Antibody Variants Against a Phage Tail Assembly Protein

The starting design is an antibody Fv that sits across residues 60 to 80 of its target, a phage tail assembly protein. Its heavy chain covers a strand and loop, while its light chain meets the following helix. All structures and binding effects here are computed, not measured.

Target: MKLQIVKKESVVWPVTVNVPADGGGTEQHKFFARFKRLSEEEFDSVSKGGQNLLLKKVVMEVGDTEKDMEVVSAADHKELLADTNYRVGLYNAYLRMDAGVEEKN

Starting design: VH: EVQLQQSGAELARPGASVKLSCKASGYTSTSYSTQWVKQRPGQGLEWIGAIFPFLKTTRYIQNFKGKATLTADKSSSTAYMQLSSLASEDSAVYYCARYYYFGDTSGLAYWGQGTSVTVSS VL: DIVMTQSPASLSMAIGEKVTIRCITSTDIEDYLNWYQQKPGEPPKLLISEGDTLHPGVPSRFSSSGYGTDFVFTIENMLSEDVADYYCLQTETYPLTFGGGTKLEIK

Predicted complex (target, then binder):
Amino acid sequence: MKLQIVKKESVVWPVTVNVPADGGGTEQHKFFARFKRLSEEEFDSVSKGGQNLLLKKVVMEVGDTEKDMEVVSAADHKELLADTNYRVGLYNAYLRMDAGVEEKN
Amino acid sequence: EVQLQQSGAELARPGASVKLSCKASGYTSTSYSTQWVKQRPGQGLEWIGAIFPFLKTTRYIQNFKGKATLTADKSSSTAYMQLSSLASEDSAVYYCARYYYFGDTSGLAYWGQGTSVTVSS
Amino acid sequence: DIVMTQSPASLSMAIGEKVTIRCITSTDIEDYLNWYQQKPGEPPKLLISEGDTLHPGVPSRFSSSGYGTDFVFTIENMLSEDVADYYCLQTETYPLTFGGGTKLEIK
């Protein structure tokens, strides 16, 4: 008997981006991303290329609500990930999703 | 089924402006990044620009900077393109198109029927 | 802007022959290239998305290959319904840019 592990191909997951603000605090931008699920082998291989390579592969959609999502093309990825705060926020959200740690809104 | 419904044909004088629309329907989750494409009679496809409402950004190919203005209304799932200072070379069919995701990849899978713009004196 | 050089501009092929269309890019676009078919009076139709992925419902006689700057689109066993104009589109970076197109006709 084979052990069968069933995984969704993608999931919609909450993301928090912390943007530096005057006075040394942060402002938060909270939104949702649809993340592509990778096998452990795929994740290990892609992660060696750094955050940008991983996020280009796994960030499929973004949106202010779970219902109002927009497809992220390769060209749109360049704009989204050029902001370090968004890159880090998306990366951390993906890691929490992959580790099974939920982020409550 | 997802459809992109474009506004009807436009007849305009040189120097006028027209505003074209592209409404998405038949779709339960919103995909809103909209691409616009021009095709003159008997000629190839020319990418005009795109709007990405999440980042509130627009992009244009150089020839359309100042010519085209892209906007979107997320509540009605409608994208708009305004063409200004119309000239005879602006006579064309204008398409809207949207990205859709297919497994591990994406492409412009959804296209409107096209809007014909005719500029005549 | 990424310049897309598509060749040939026109092509006449007999039924059953192999069709080959090339697209050369001015810069490395990895595999972010699409292929479209357009018949008269119709909008373009996506045939092949990024990574040489055949769009659902497209016959397997259509394929593509390439990475970086040199891309090839192939129709194995041309049929009469394949008479159309064909375009490549790079989707790697804005502005998106189309190839000049290839008019495919029956010999």

Numbering is sequential along each chain. Antibody residues are labelled heavy-chain or light-chain; their partners belong to the target. Each variant is made from, and compared with, the incumbent, the best design so far.

1. Q: Heavy-chain Ser29 grazes target Lys67, and light-chain Glu92 salt-bridges Lys78. Do phenylalanine in place of Ser29 and aspartate in place of Glu92 help or hinder predicted binding? A: They hinder it greatly. The variant has no reliable placement, so contacts cannot explain the loss or single out either swap.

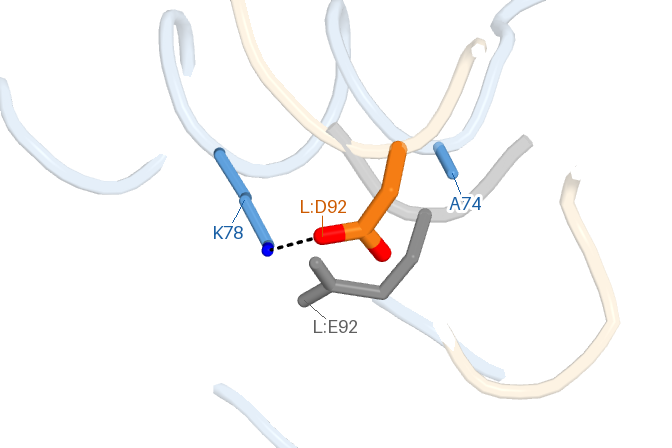
Light-chain aspartate in place of Glu92 near target Ala74 and Lys78, with old side chains gray, new ones orange and target residues blue. The close-ups each come from a single predicted structure, whose polar contacts are dashed; the text follows the consensus of the predictions, so the two can differ.

2. Q: Heavy-chain Tyr99 rests against target Val71 and Ser73. How would isoleucine in its place change the modelled interaction? A: Hardly at all, so the incumbent stays. Isoleucine reaches the same partners, suggesting that nonpolar bulk suffices without a ring.

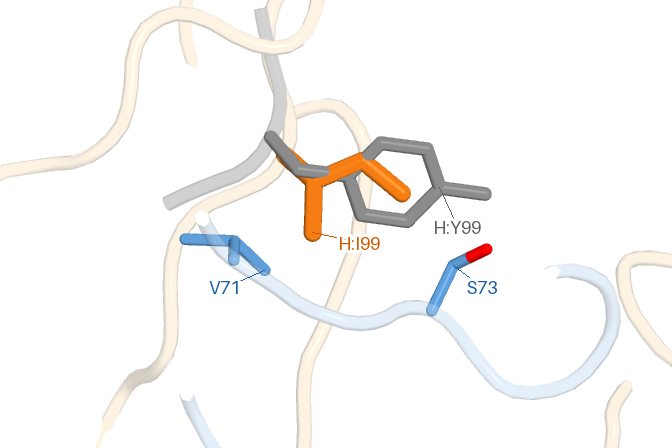
Heavy-chain isoleucine in place of Tyr99, with target Val71 and Ser73.

3. Q: Heavy-chain Tyr101 lies against target Met60 and Val71. How does predicted binding shift, if at all, with arginine in its place? A: It shifts upward, giving a new incumbent. Arginine keeps the Met60 contact and hydrogen-bonds to the backbone of Val59 and Val72. Its long stem and hydrogen-donating tip probably suit this mix of nonpolar and polar surface.

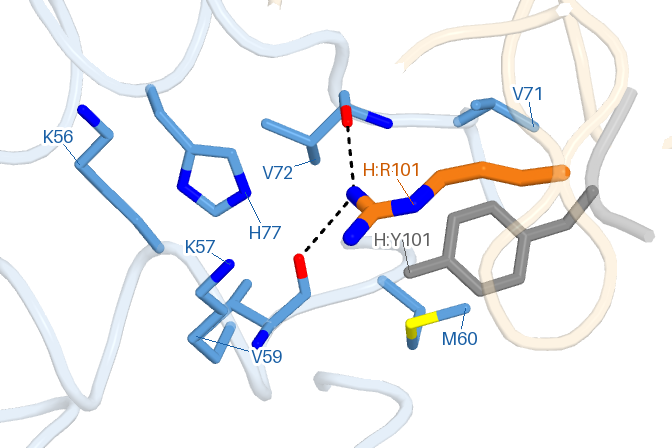
Heavy-chain arginine in place of Tyr101, with target Val59, Met60, Val71 and Val72.

4. Q: Heavy-chain Ser31 hydrogen-bonds backbone to backbone with target Met69, heavy-chain Phe52 touches Glu70 and Asp76, and light-chain Tyr94 touches Ala75 and Glu79 and hydrogen-bonds to Asp76. Would arginine in place of Ser31 and Tyr94, with leucine in place of Phe52, strengthen predicted binding? A: No, it stays about the same, and the incumbent remains. Heavy-chain Arg31 salt-bridges Glu61, and light-chain Arg94 bridges Asp76 and Glu79, but the leucine makes little contact. Gains and losses may cancel.

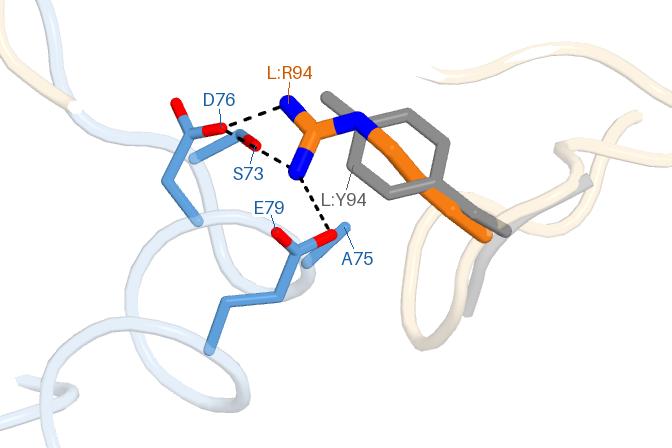
Light-chain arginine in place of Tyr94, with target Ala75, Asp76 and Glu79.

5. Q: Light-chain Thr91 brushes target Ala74 and Ala75, light-chain Thr93 touches Lys78, and light-chain Tyr94 covers Ala75, Asp76 and Glu79. Does modelled binding survive methionine in place of Thr91, glutamate in place of Thr93 and asparagine in place of Tyr94? A: Yes, roughly intact, without displacing the incumbent. Methionine's backbone bonds to Ala75 and glutamate salt-bridges Lys78, perhaps offsetting asparagine's scant contact.

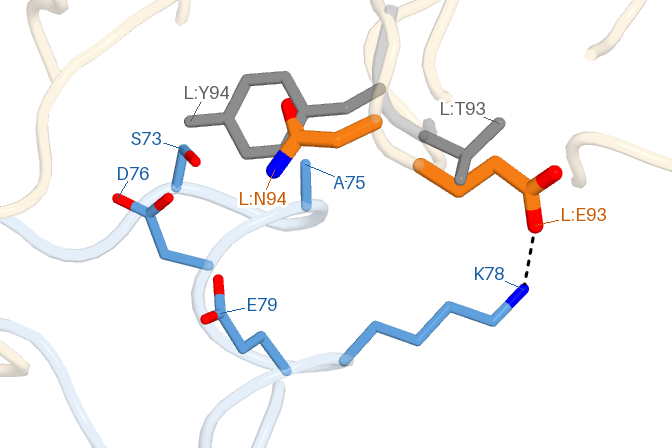
Light-chain asparagine in place of Tyr94 and glutamate in place of Thr93, with target Asp76, Lys78 and Glu79.

6. Q: Heavy-chain Thr30 hydrogen-bonds to target Met69's backbone, and heavy-chain Phe52 touches Glu70 and Asp76. What happens to predicted affinity with isoleucine in place of Thr30 and tyrosine in place of Phe52? A: It holds steady, as does the incumbent. Isoleucine loses the bond while tyrosine adds one to Val71's backbone, plausibly an even trade.

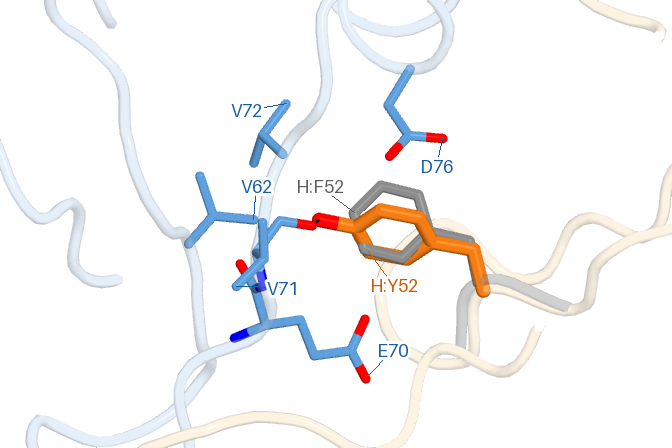
Heavy-chain tyrosine in place of Phe52, with target Glu70, Val71 and Asp76.

7. Q: Heavy-chain Ser31 bonds to target Met69, heavy-chain Arg101 to the backbone of Val59 and Val72, and light-chain Thr93 touches Lys78. What is the predicted verdict on arginine in place of Ser31, threonine in place of Arg101 and histidine in place of Thr93? A: A major hindrance, with no dependable binding position. Threonine lacks arginine's reach, a possible cause that this variant cannot isolate.

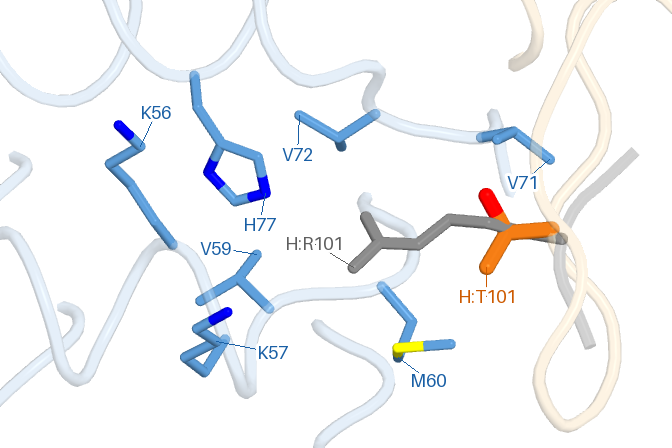
Heavy-chain threonine in place of Arg101, laid onto the earlier pose, with target Val59, Met60 and Val72.

8. Q: Heavy-chain Arg101 bonds to the target backbone, light-chain Thr93 touches target Lys78, and light-chain Tyr94 bonds to Asp76. How would leucine in place of Arg101 and Tyr94, with glutamate in place of Thr93, change the modelled interaction? A: They would weaken it. Glutamate bridges Lys78, and heavy-chain Leu101 touches Met60, Glu61 and Val71, but neither leucine retains the hydrogen bonds. Since variant 5 tolerates similar light-chain swaps, losing arginine is the likelier cause.

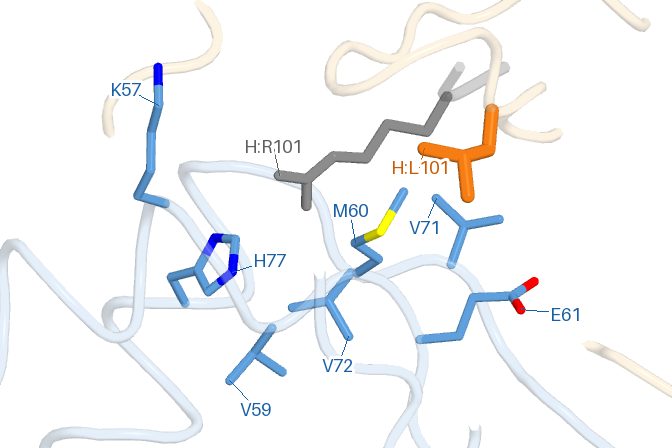
Heavy-chain leucine in place of Arg101, with target Met60, Glu61 and Val71.

9. Q: Light-chain Glu92 salt-bridges target Lys78, and light-chain Leu96 skims Ala75. How does predicted binding shift with leucine in place of Glu92 and arginine in place of Leu96? A: Sharply downward, leaving no trustworthy pose. Removing the acid beside Lys78 or crowding a charge near Ala75 could be responsible.

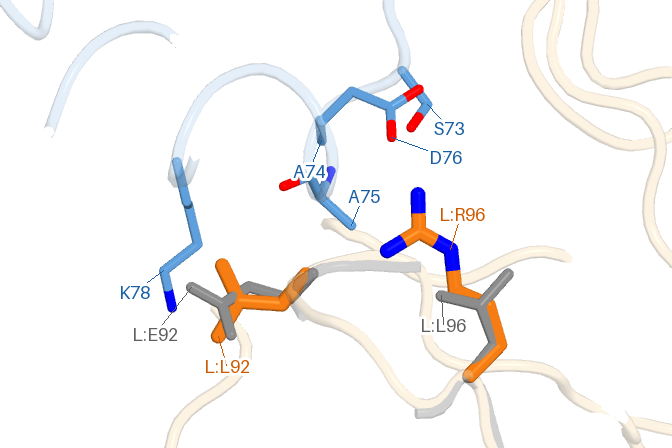
Light-chain leucine in place of Glu92 and arginine in place of Leu96, laid onto the earlier pose, with target Ala75 and Lys78.

10. Q: Neither heavy-chain Ser106 nor light-chain Asp31 touches the target consistently. Would valine in place of Ser106 and glutamate in place of Asp31 strengthen predicted binding? A: Yes, greatly, and this becomes the incumbent. Valine settles against target Val71 and Ser73, while heavy-chain Arg101 trades its backbone bonds for a salt bridge with Glu61. Glutamate finds no steady partner, so added nonpolar contact is the likelier explanation, though neither swap is tested alone.

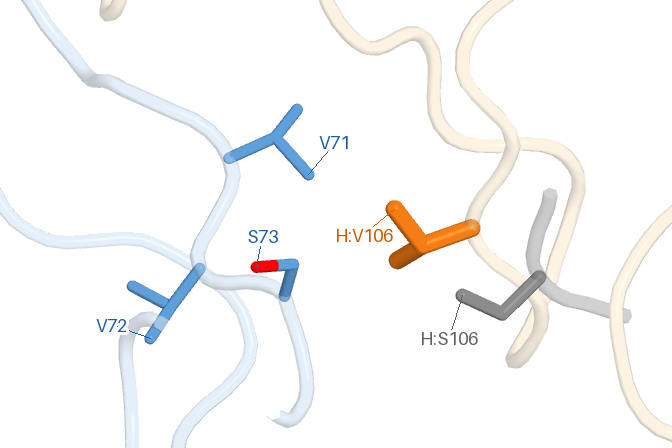
Heavy-chain valine in place of Ser106, with target Val71, Val72 and Ser73.

11. Q: Heavy-chain Ser31 grazes target Asp68 and Glu70, heavy-chain Phe54 touches His29, Phe31, Val62 and Gly63, and heavy-chain Val106 meets Val71 and Ser73. Does modelled binding survive tyrosine in place of Ser31 and Phe54, with phenylalanine in place of Val106? A: No, it weakens. Both tyrosines hydrogen-bond to Asp64 and the phenylalanine reaches Met60, Glu61 and Val71, but light-chain Glu92 loses its bridge to Lys78. The combined bulk may unseat the interface.

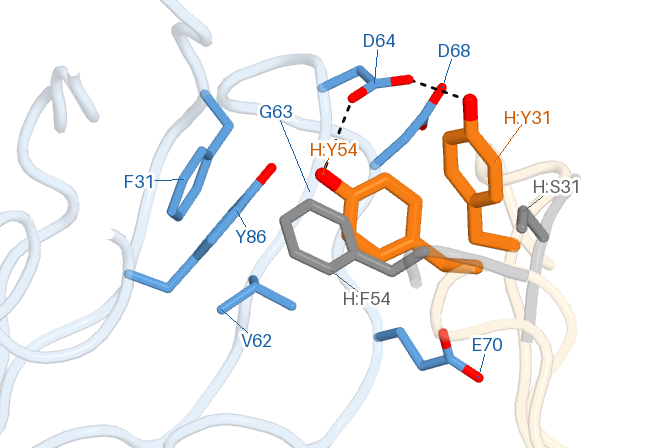
Heavy-chain tyrosine in place of Phe54 and Ser31, with target Val62, Asp64 and Glu70.

12. Q: Heavy-chain Phe54 lies in the patch around target Val62, and light-chain Tyr32 touches Lys56 and Ala74. What happens to predicted affinity with histidine in place of Phe54 and phenylalanine in place of Tyr32? A: It changes little, and the incumbent stays. The antibody repositions, with histidine against Asp68, Met69 and Glu70, and phenylalanine adding Leu53 to the old partners. Heavy-chain Leu55 moves onto Val62, perhaps compensating.

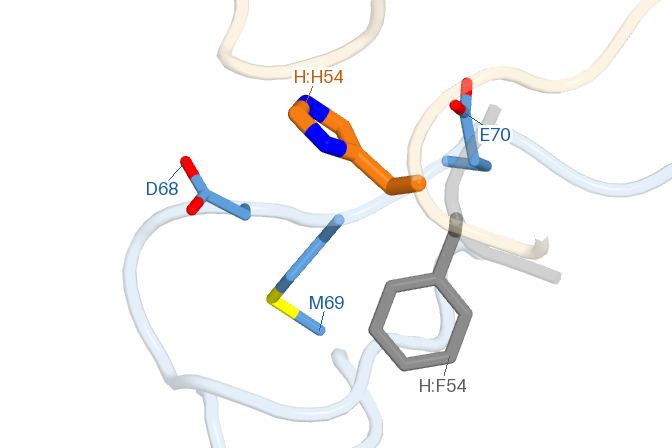
Heavy-chain histidine in place of Phe54, with the old binder laid onto the new pose beside target Asp68, Met69 and Glu70.

13. Q: Heavy-chain Ser31 only brushes target Asp68 and Glu70. Is glycine in its place a predicted help, a hindrance or neither? A: Neither, so the incumbent stands. Glycine still skims Glu70, suggesting that the serine side chain contributes little here.

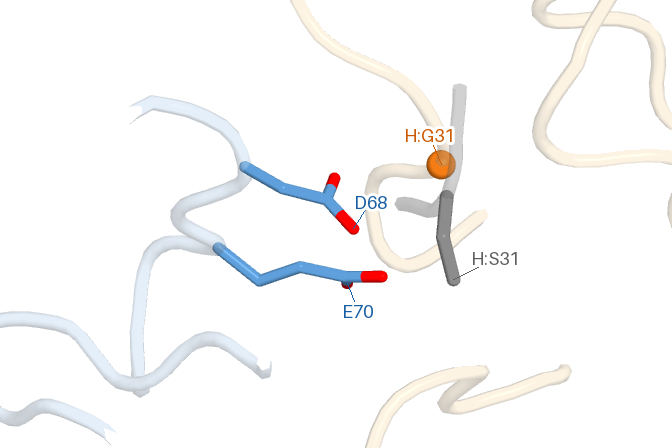
Heavy-chain glycine in place of Ser31, with target Asp68 and Glu70.

14. Q: Heavy-chain Ser29 hydrogen-bonds to target Asp68, and heavy-chain Phe52 touches Glu70 and Asp76. How would tyrosine in place of Ser29 and arginine in place of Phe52 change the modelled interaction? A: Probably very little, and the incumbent remains. Arginine salt-bridges Asp76 and Glu79, but tyrosine lacks a steady partner and heavy-chain Leu55 leaves Glu79 and Leu80, possibly cancelling the gain.

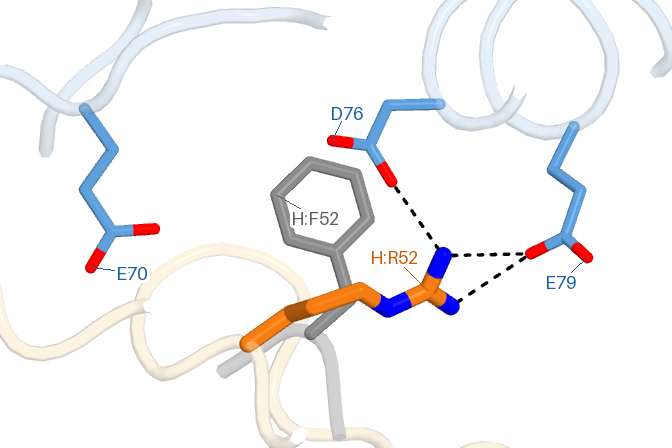
Heavy-chain arginine in place of Phe52, with target Glu70, Asp76 and Glu79.

15. Q: Heavy-chain Tyr32 touches target Glu70, heavy-chain Phe54 covers His29, Phe31, Val62 and Gly63, and light-chain Glu92 bonds to Ala75 and Lys78. How does predicted binding shift with leucine in place of Tyr32 and Phe54, plus aspartate in place of Glu92? A: Upward, making a new incumbent. Heavy-chain Leu32 and Ser33 hydrogen-bond through their backbones to Glu70, and heavy-chain Leu54 keeps Val62 and Gly63. Aspartate preserves both bonds, so it need not explain variant 1. Smaller side chains may let the loop close around Glu70, but no swap earns sole credit.

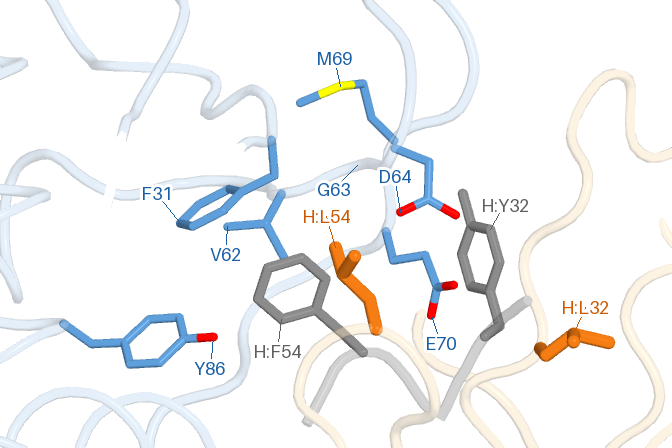
Heavy-chain leucine in place of Phe54 and Tyr32, with target Val62, Gly63 and Glu70.

Variant 15, which carries forward the swaps from variants 3 and 10, is the overall best. Its interface is modelled confidently, and its predicted binding far exceeds the starting design's.

Final design: VH: EVQLQQSGAELARPGASVKLSCKASGYTSTSLSTQWVKQRPGQGLEWIGAIFPLLKTTRYIQNFKGKATLTADKSSSTAYMQLSSLASEDSAVYYCARYYRFGDTVGLAYWGQGTSVTVSS VL: DIVMTQSPASLSMAIGEKVTIRCITSTDIEEYLNWYQQKPGEPPKLLISEGDTLHPGVPSRFSSSGYGTDFVFTIENMLSEDVADYYCLQTDTYPLTFGGGTKLEIK

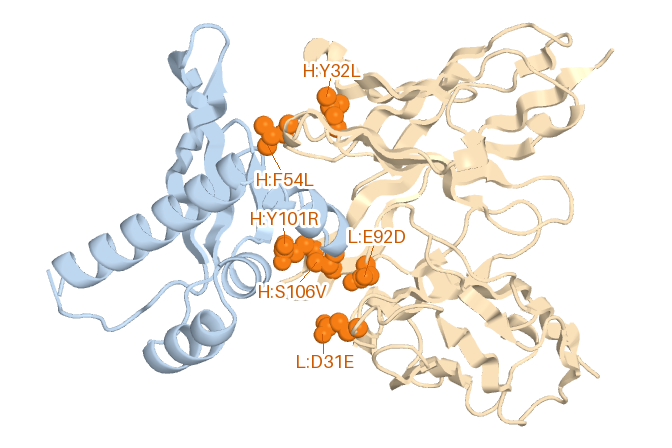
The final complex, with the target pale blue, the antibody pale orange and changed side chains as orange spheres.

On the heavy chain, the predictions favor arginine at 101 for target Met60 and Glu61, nonpolar bulk at 99 and 106 against Val71, and backbone bonds from 32 and 33 to Glu70. Leucine suffices at 54, beside Val62. On the light chain, they favor an acid at 92 facing Lys78. Salt bridges also persist from heavy-chain Arg59, Lys74 and Asp104 to target Glu79, Asp64 and Lys36, and from light-chain Glu30 to target Lys56.

Heavy-chain positions 31 and 52 and light-chain position 94 appear tolerant, and extra salt bridges there bring no clear predicted gain. Though the evidence comes from combined swaps, the predictions discourage short or nonpolar replacements for heavy-chain Arg101, enlarging heavy-chain 31, 54 and 106 together, and removing the light-chain acid at 92 while adding arginine at 96.